# Designing a minibinder for FliW

The target is the bacterial flagellar assembly factor FliW.

Target sequence: MLTVSTTRFGDILIEEDRVIHFPEGLLGFPDQKAFIIQQHKPGSFFYWLQSINLPYLAFVIINPFLGEKDYLKELPPSDQLYFNGIEDGHTLALALVTIKPESVPPLTMNLVGPVIINLENRIGRQVVLSTTRFSCRHPLVLAQ

Starting binder: SEYDEIYDIYREINKSGVKEILKQEKSGVPEEKVLKFFKNYMFRAGYFDFDEEYEDLTEEELKKSMKKYIKENEHYLDEQ

Co-folded model of the target and the binder:
Amino acid sequence: MLTVSTTRFGDILIEEDRVIHFPEGLLGFPDQKAFIIQQHKPGSFFYWLQSINLPYLAFVIINPFLGEKDYLKELPPSDQLYFNGIEDGHTLALALVTIKPESVPPLTMNLVGPVIINLENRIGRQVVLSTTRFSCRHPLVLAQ
Amino acid sequence: SEYDEIYDIYREINKSGVKEILKQEKSGVPEEKVLKFFKNYMFRAGYFDFDEEYEDLTEEELKKSMKKYIKENEHYLDEQ
Repeated sequence: MLTVSTTRFGDILIEEDRVIHFPEGLLGFPDQKAFIIQQHKPGSFFYWLQSINLPYLAFVIINPFLGEKDYLKELPPSDQLYFNGIEDGHTLALALVTIKPESVPPLTMNLVGPVIINLENRIGRQVVLSTTRFSCRHPLVLAQ
Repeated sequence: SEYDEIYDIYREINKSGVKEILKQEKSGVPEEKVLKFFKNYMFRAGYFDFDEEYEDLTEEELKKSMKKYIKENEHYLDEQ
């Protein structure tokens, strides 16, 4: 059992097997190599990729297929390989969410730099796709 | 409701950001490292869509942005 201090959720007591390891860290945070995923609220589409070492640091993430249902299908075959195991539940793909409160829609997601997590060994990585079809600031509409 | 949730997330991000900046300053962290934290938290972590040219900000522009950020968001520190 680990106690994880978080600004948003207070102290959380978790099983060590909930920790997701990022050997290369995340963009801008190469030294942050251990995270957990916490739902923002019951029923929310938003989750936090929360650092276990820095209470203030958590990235807003979403299932990219909620905002772009043909995401995988519209990727080049070389990019699709990162998503192997998604249909059988062995792989989790997440998009980082960006907020621009004065925009319509006020949300974008990064479809070029998804977070890919192997759920069998709990190793995650942020990959950079070769696609030109999607954007790192892809508009996100959740009324689907 | 959906807009309430987006605003709630926006508030939590900024509260955490300003809290960490002030903690680092109070702890004597060199300004260059505080600015690096601010740049990473605000621009490279992907929370906010600012100008695409944020990588080109000078140190002086970053300092001004951080001072503005603190002033605009420090009120969240009085919230429960």

All structures and binding effects here are computed by a model, not measured.

## D8->L and E12->K

What happens when the binder's first helix gives up two acids? The variant is predicted to bind more weakly. L8 loses aspartate's hydrogen bond to target H40. K12 reaches H40 and bonds to the backbone of target R8, but apparently cannot compensate. The parent stays.

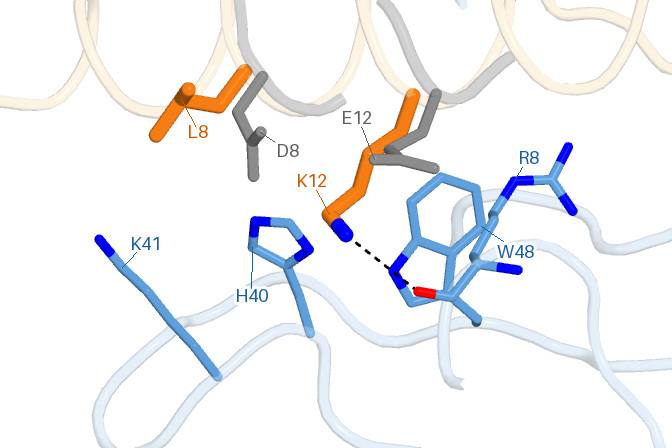
D8->L and E12->K near target R8, H40 and K41, with old side chains gray, new ones orange and target residues blue. In every panel, a dashed line is a polar contact in that particular model; a bond that most other predictions lack is treated as absent in the text.

## F37->L and D49->E

Does a smaller residue in helix 2, plus a longer loop acid, matter? Predicted binding is about unchanged. Binder L37 still meets target Y56, while E49 loses aspartate's salt bridge to target R137. Neither change is kept.

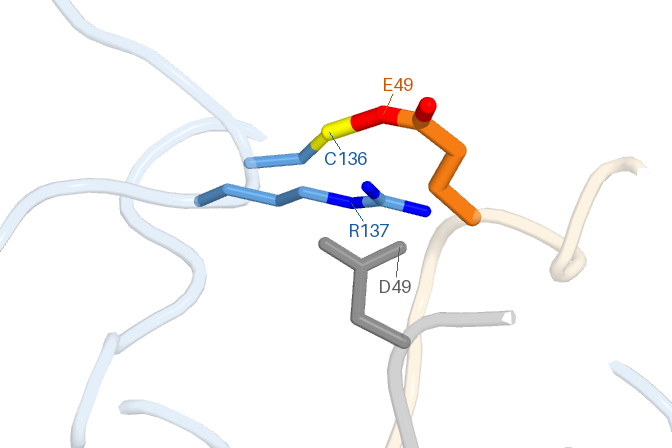
D49->E overlaid near target C136 and R137.

## Y10->I

Can isoleucine replace this helix 1 tyrosine? The change is predicted to diminish binding sharply. Binder Y10 lies against target I99 and P101; with isoleucine, the model cannot place the binder reliably. A broad ring probably covers this patch better.

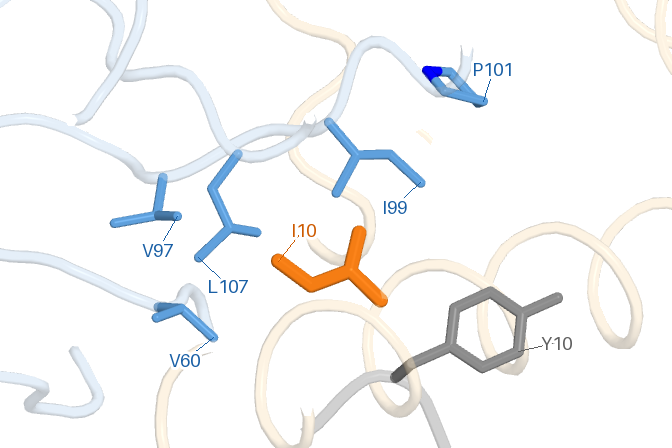
Y10->I near target I99, P101 and L107.

## Y41->H and Y47->K

How does the binder fare without these tyrosines? The pair is computed to be unfavorable. In helix 2, H41 loses the contact with target Y56, and in the loop, K47 loses the backbone hydrogen bond to target I99. Either loss could be responsible.

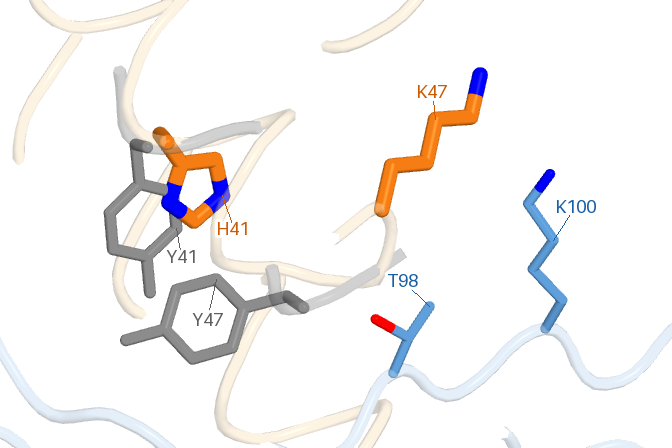
Y41->H and Y47->K overlaid near target T98 and K100.

## R44->I and D49->N

What if two charged binder residues become neutral? This is expected to reduce affinity. I44, in helix 2, gains nonpolar contact with target F29 and F59, but N49 cannot form a salt bridge with target R137, and binder Y41 leaves target Y56. The parent remains.

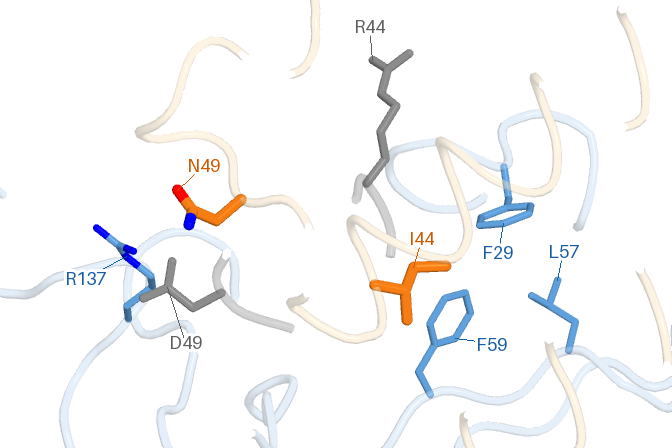
R44->I and D49->N overlaid near target F29, F59 and R137.

## E2->L

What does leucine do at the start of helix 1? It is predicted to boost binding. Glutamate only grazes target L142, whereas leucine settles against F46, L142 and Q144, probably suiting this largely nonpolar patch better than a charge. Binder Y7 also gains a hydrogen bond to target E102. This variant becomes the parent.

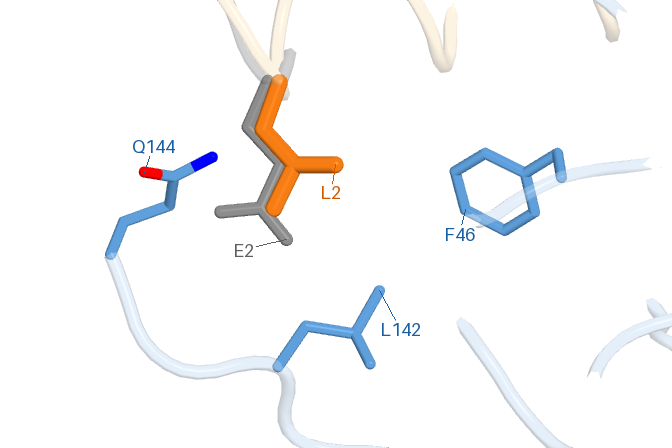
E2->L near target F46, L142 and Q144.

## I9->Q and F50->Y

Can the binder take more polar side chains here? The variant is predicted to bind far more weakly, with no dependable placement. Binder I9 normally nestles among target H40, F46, W48 and I99, where an amide likely fits poorly. The change to loop residue F50, which touches target C136, may also contribute.

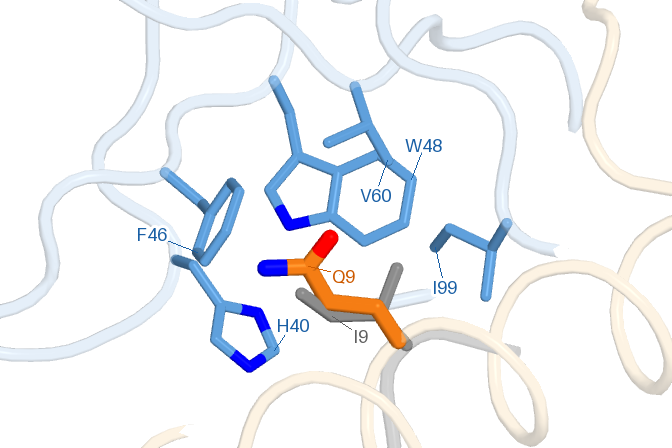
I9->Q near target H40, F46, W48 and I99.

## S16->N and K19->P

How does helix 1 respond to asparagine and proline? The pair is computed to be strongly unfavorable. N16 loses serine's hydrogen bond to target T7 and its contact with Y56, and the binder shifts. Position 19 makes no lasting contact either way, but proline may distort the helix.

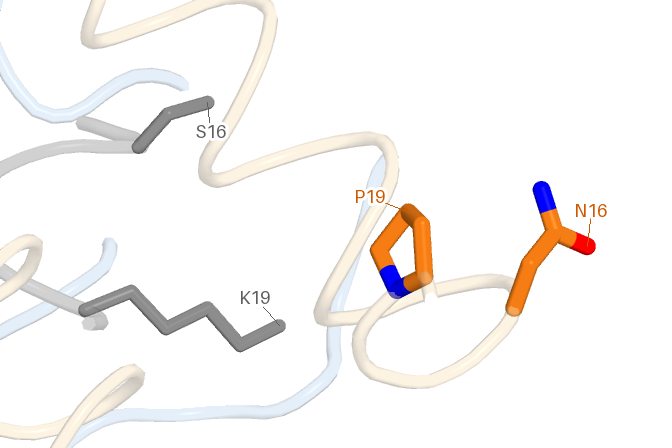
S16->N and K19->P overlaid, with no target residue close enough to draw.

## Y10->W

Does tryptophan suit binder position 10? Predicted affinity holds about level. W10 covers target I99 and P101 as tyrosine does. Alongside the isoleucine result, this suggests that the site favors an aromatic ring. The parent keeps Y10.

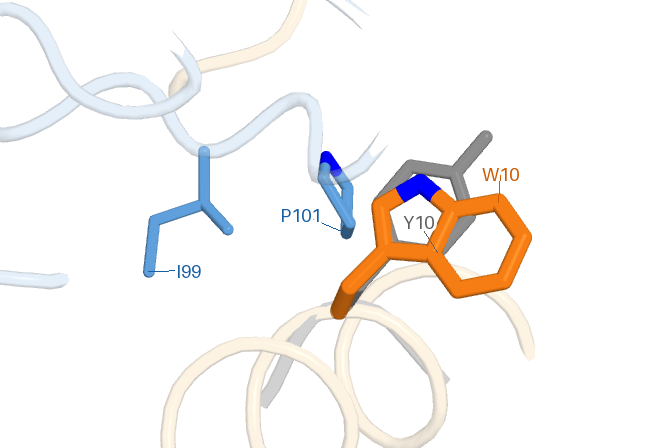
Y10->W near target I99 and P101.

## Y47->Q

What about glutamine in the binder's loop? The computed effect is roughly neutral. In this parent, Y47 only brushes target K100, and Q47 is similarly loose along V97 to K100, so the ring seems dispensable here. The change is not kept.

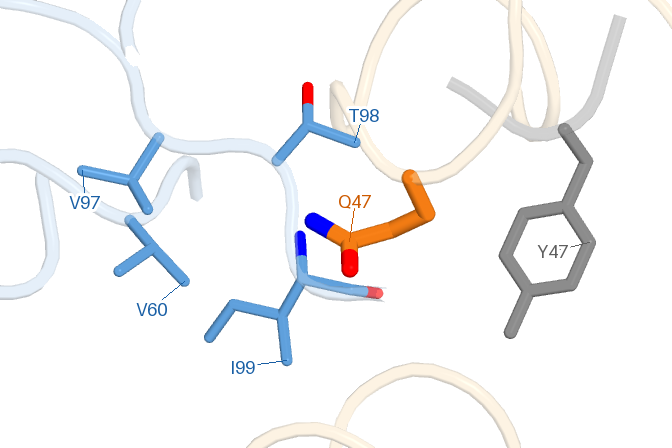
Y47->Q overlaid near target V97, T98 and I99.

## S16->V and N40->R

What follows from a change in each of these helices? Together they are expected to enhance affinity. Binder V16 trades a hydrogen bond for close contact with target T7 and R8, while still meeting Y56. Binder R40 preserves asparagine's bond to the backbone of target G28 and adds a salt bridge to D31. Either could help, and both enter the parent.

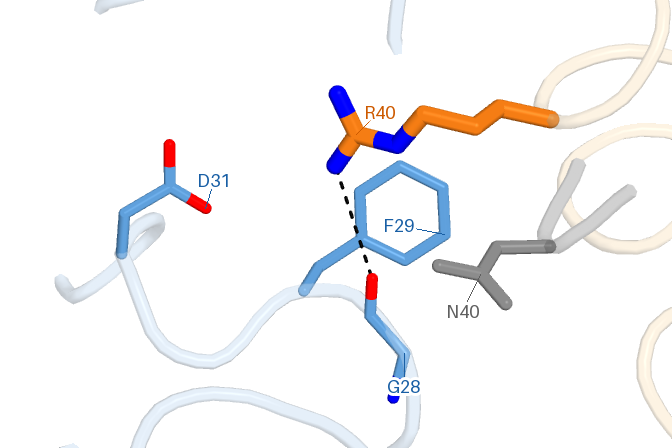
N40->R near target G28, F29 and D31.

## Y10->W and V16->Y

Is there room for larger rings on helix 1? The variant is predicted to bind more weakly. W10 retains its contacts, but Y16 touches only target T7, giving up R8 and Y56. Since tryptophan alone was neutral earlier, the bulk at 16 is the likelier cause. Both changes are dropped.

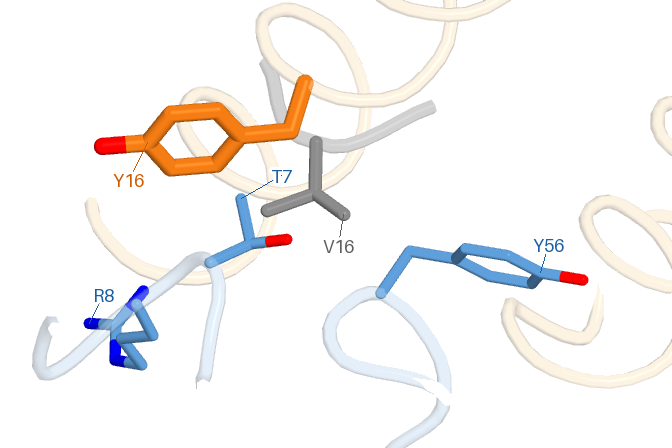
V16->Y near target T7, R8 and Y56.

## E12->Q and I13->W

How do an amide and a large ring fare mid-helix? They are predicted to diminish binding. Binder Q12 gains a hydrogen bond to target R8, but W13 only skims target W48, against which isoleucine sits snugly. Tryptophan may be too large. The parent stands.

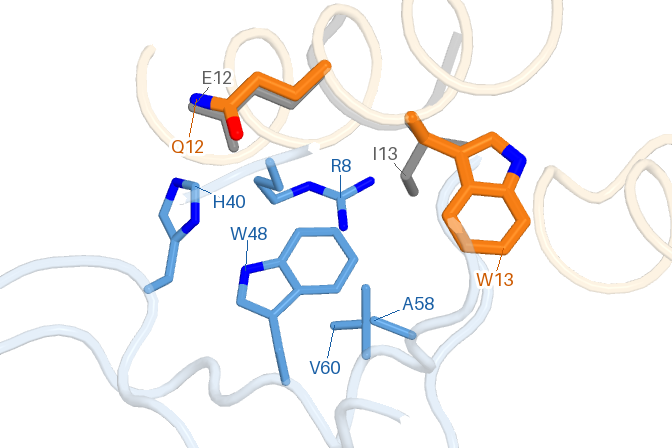
E12->Q and I13->W near target R8, H40 and W48.

## G46->N and F48->E

Does a more polar binder loop make a difference? Predicted binding hardly moves. Neither old residue grips the target in this parent, and both replacements merely graze target R137, with N46 also near T98. Neither is carried forward.

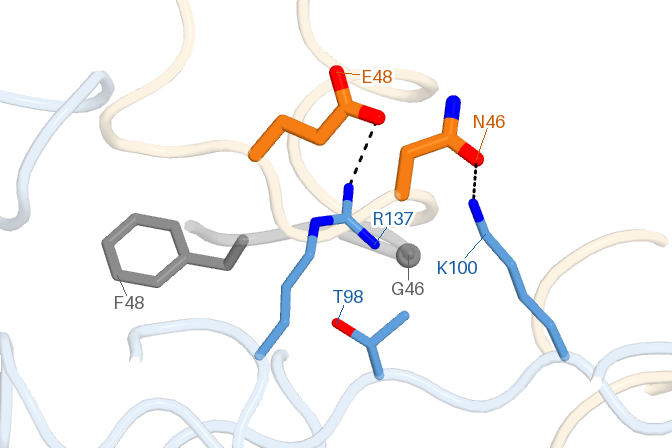
G46->N and F48->E overlaid near target T98, K100 and R137.

## I9->P and F37->Y

What do proline in helix 1 and tyrosine in helix 2 bring? They are expected to reduce affinity greatly, and the binder's position becomes uncertain. Proline probably both strains the helix and underfills the site between target F46, W48 and I99. The effect of Y37, replacing a ring that meets target Y56, cannot be separated.

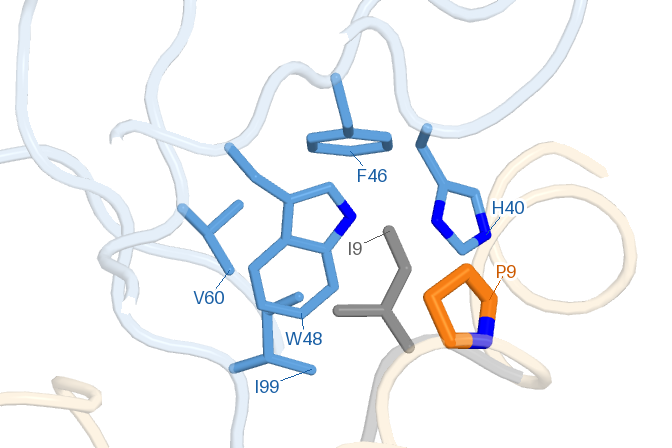
I9->P laid onto the parent's pose near target H40, F46, W48 and I99.

## I6->F and D51->E

Do larger side chains suit these binder positions? The pair is computed to be unfavorable. In helix 1, F6 gains target P101 and P106 but loses F46, and binder E5 leaves target H40. Loop position 51 stays marginal beside target R137, so the ring may be the problem. The parent is retained.

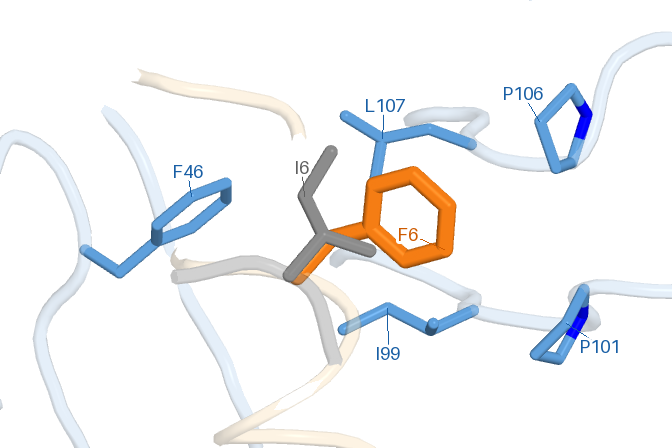
I6->F near target F46, I99, P101 and L107.

## F37->L and R44->S

What happens when two helix 2 side chains shrink? The variant is predicted to bind much more tightly and becomes the parent. L37 still meets target Y56, and binder S44 still meets target F29 and F59, so these contacts do not explain the gain. Elsewhere, binder D8 forms a salt bridge with target K41, while binder Y41 and the G46 backbone hydrogen-bond to target R8 and R137, respectively. The binder may seat better, though neither change is tested alone.

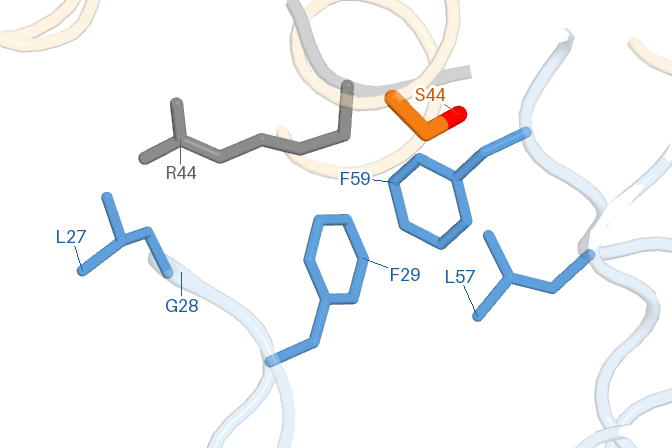
R44->S near target G28, F29 and F59.

## The resulting design

The best design carries E2->L, S16->V, F37->L, N40->R and R44->S. It has a confidently modelled interface and is predicted to bind far more tightly than the start.

Final binder: SLYDEIYDIYREINKVGVKEILKQEKSGVPEEKVLKLFKRYMFSAGYFDFDEEYEDLTEEELKKSMKKYIKENEHYLDEQ

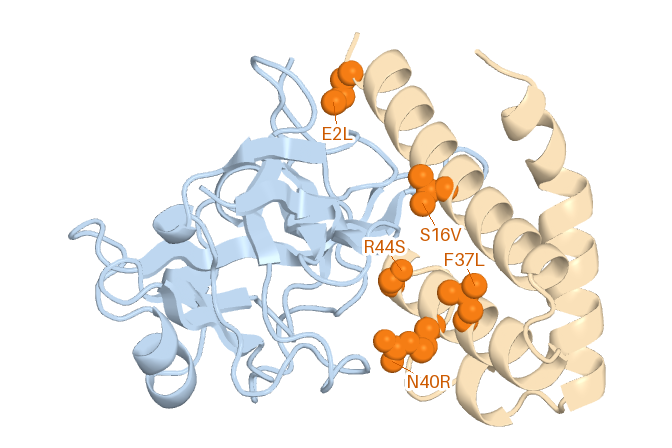
The final complex, with the target pale blue, the binder pale orange and changed side chains as orange spheres.

## What FliW asks of a binder

The predictions favor a nonpolar face on binder helix 1. Leucine at 2 and isoleucines at 6, 9 and 13 cover target F46, W48, I99, L107 and L142. Position 10 prefers an aromatic ring against target I99 and P101, and compact valine suits 16, beside target T7, R8 and Y56.

On helix 2, the favored combination is L37 and Y41 against target Y56, R40 pairing with target D31, and a small serine at 44 by target F29 and F59. Binder aspartates at 8 and 49 complement target K41 and R137, while loop positions 46 to 48 appear more tolerant.

The predictions argue against isoleucine at binder position 10. Less certainly, because these changes come in pairs, they discourage proline within helix 1, a polar residue at 9, and bulky rings at 6, 13 or 16.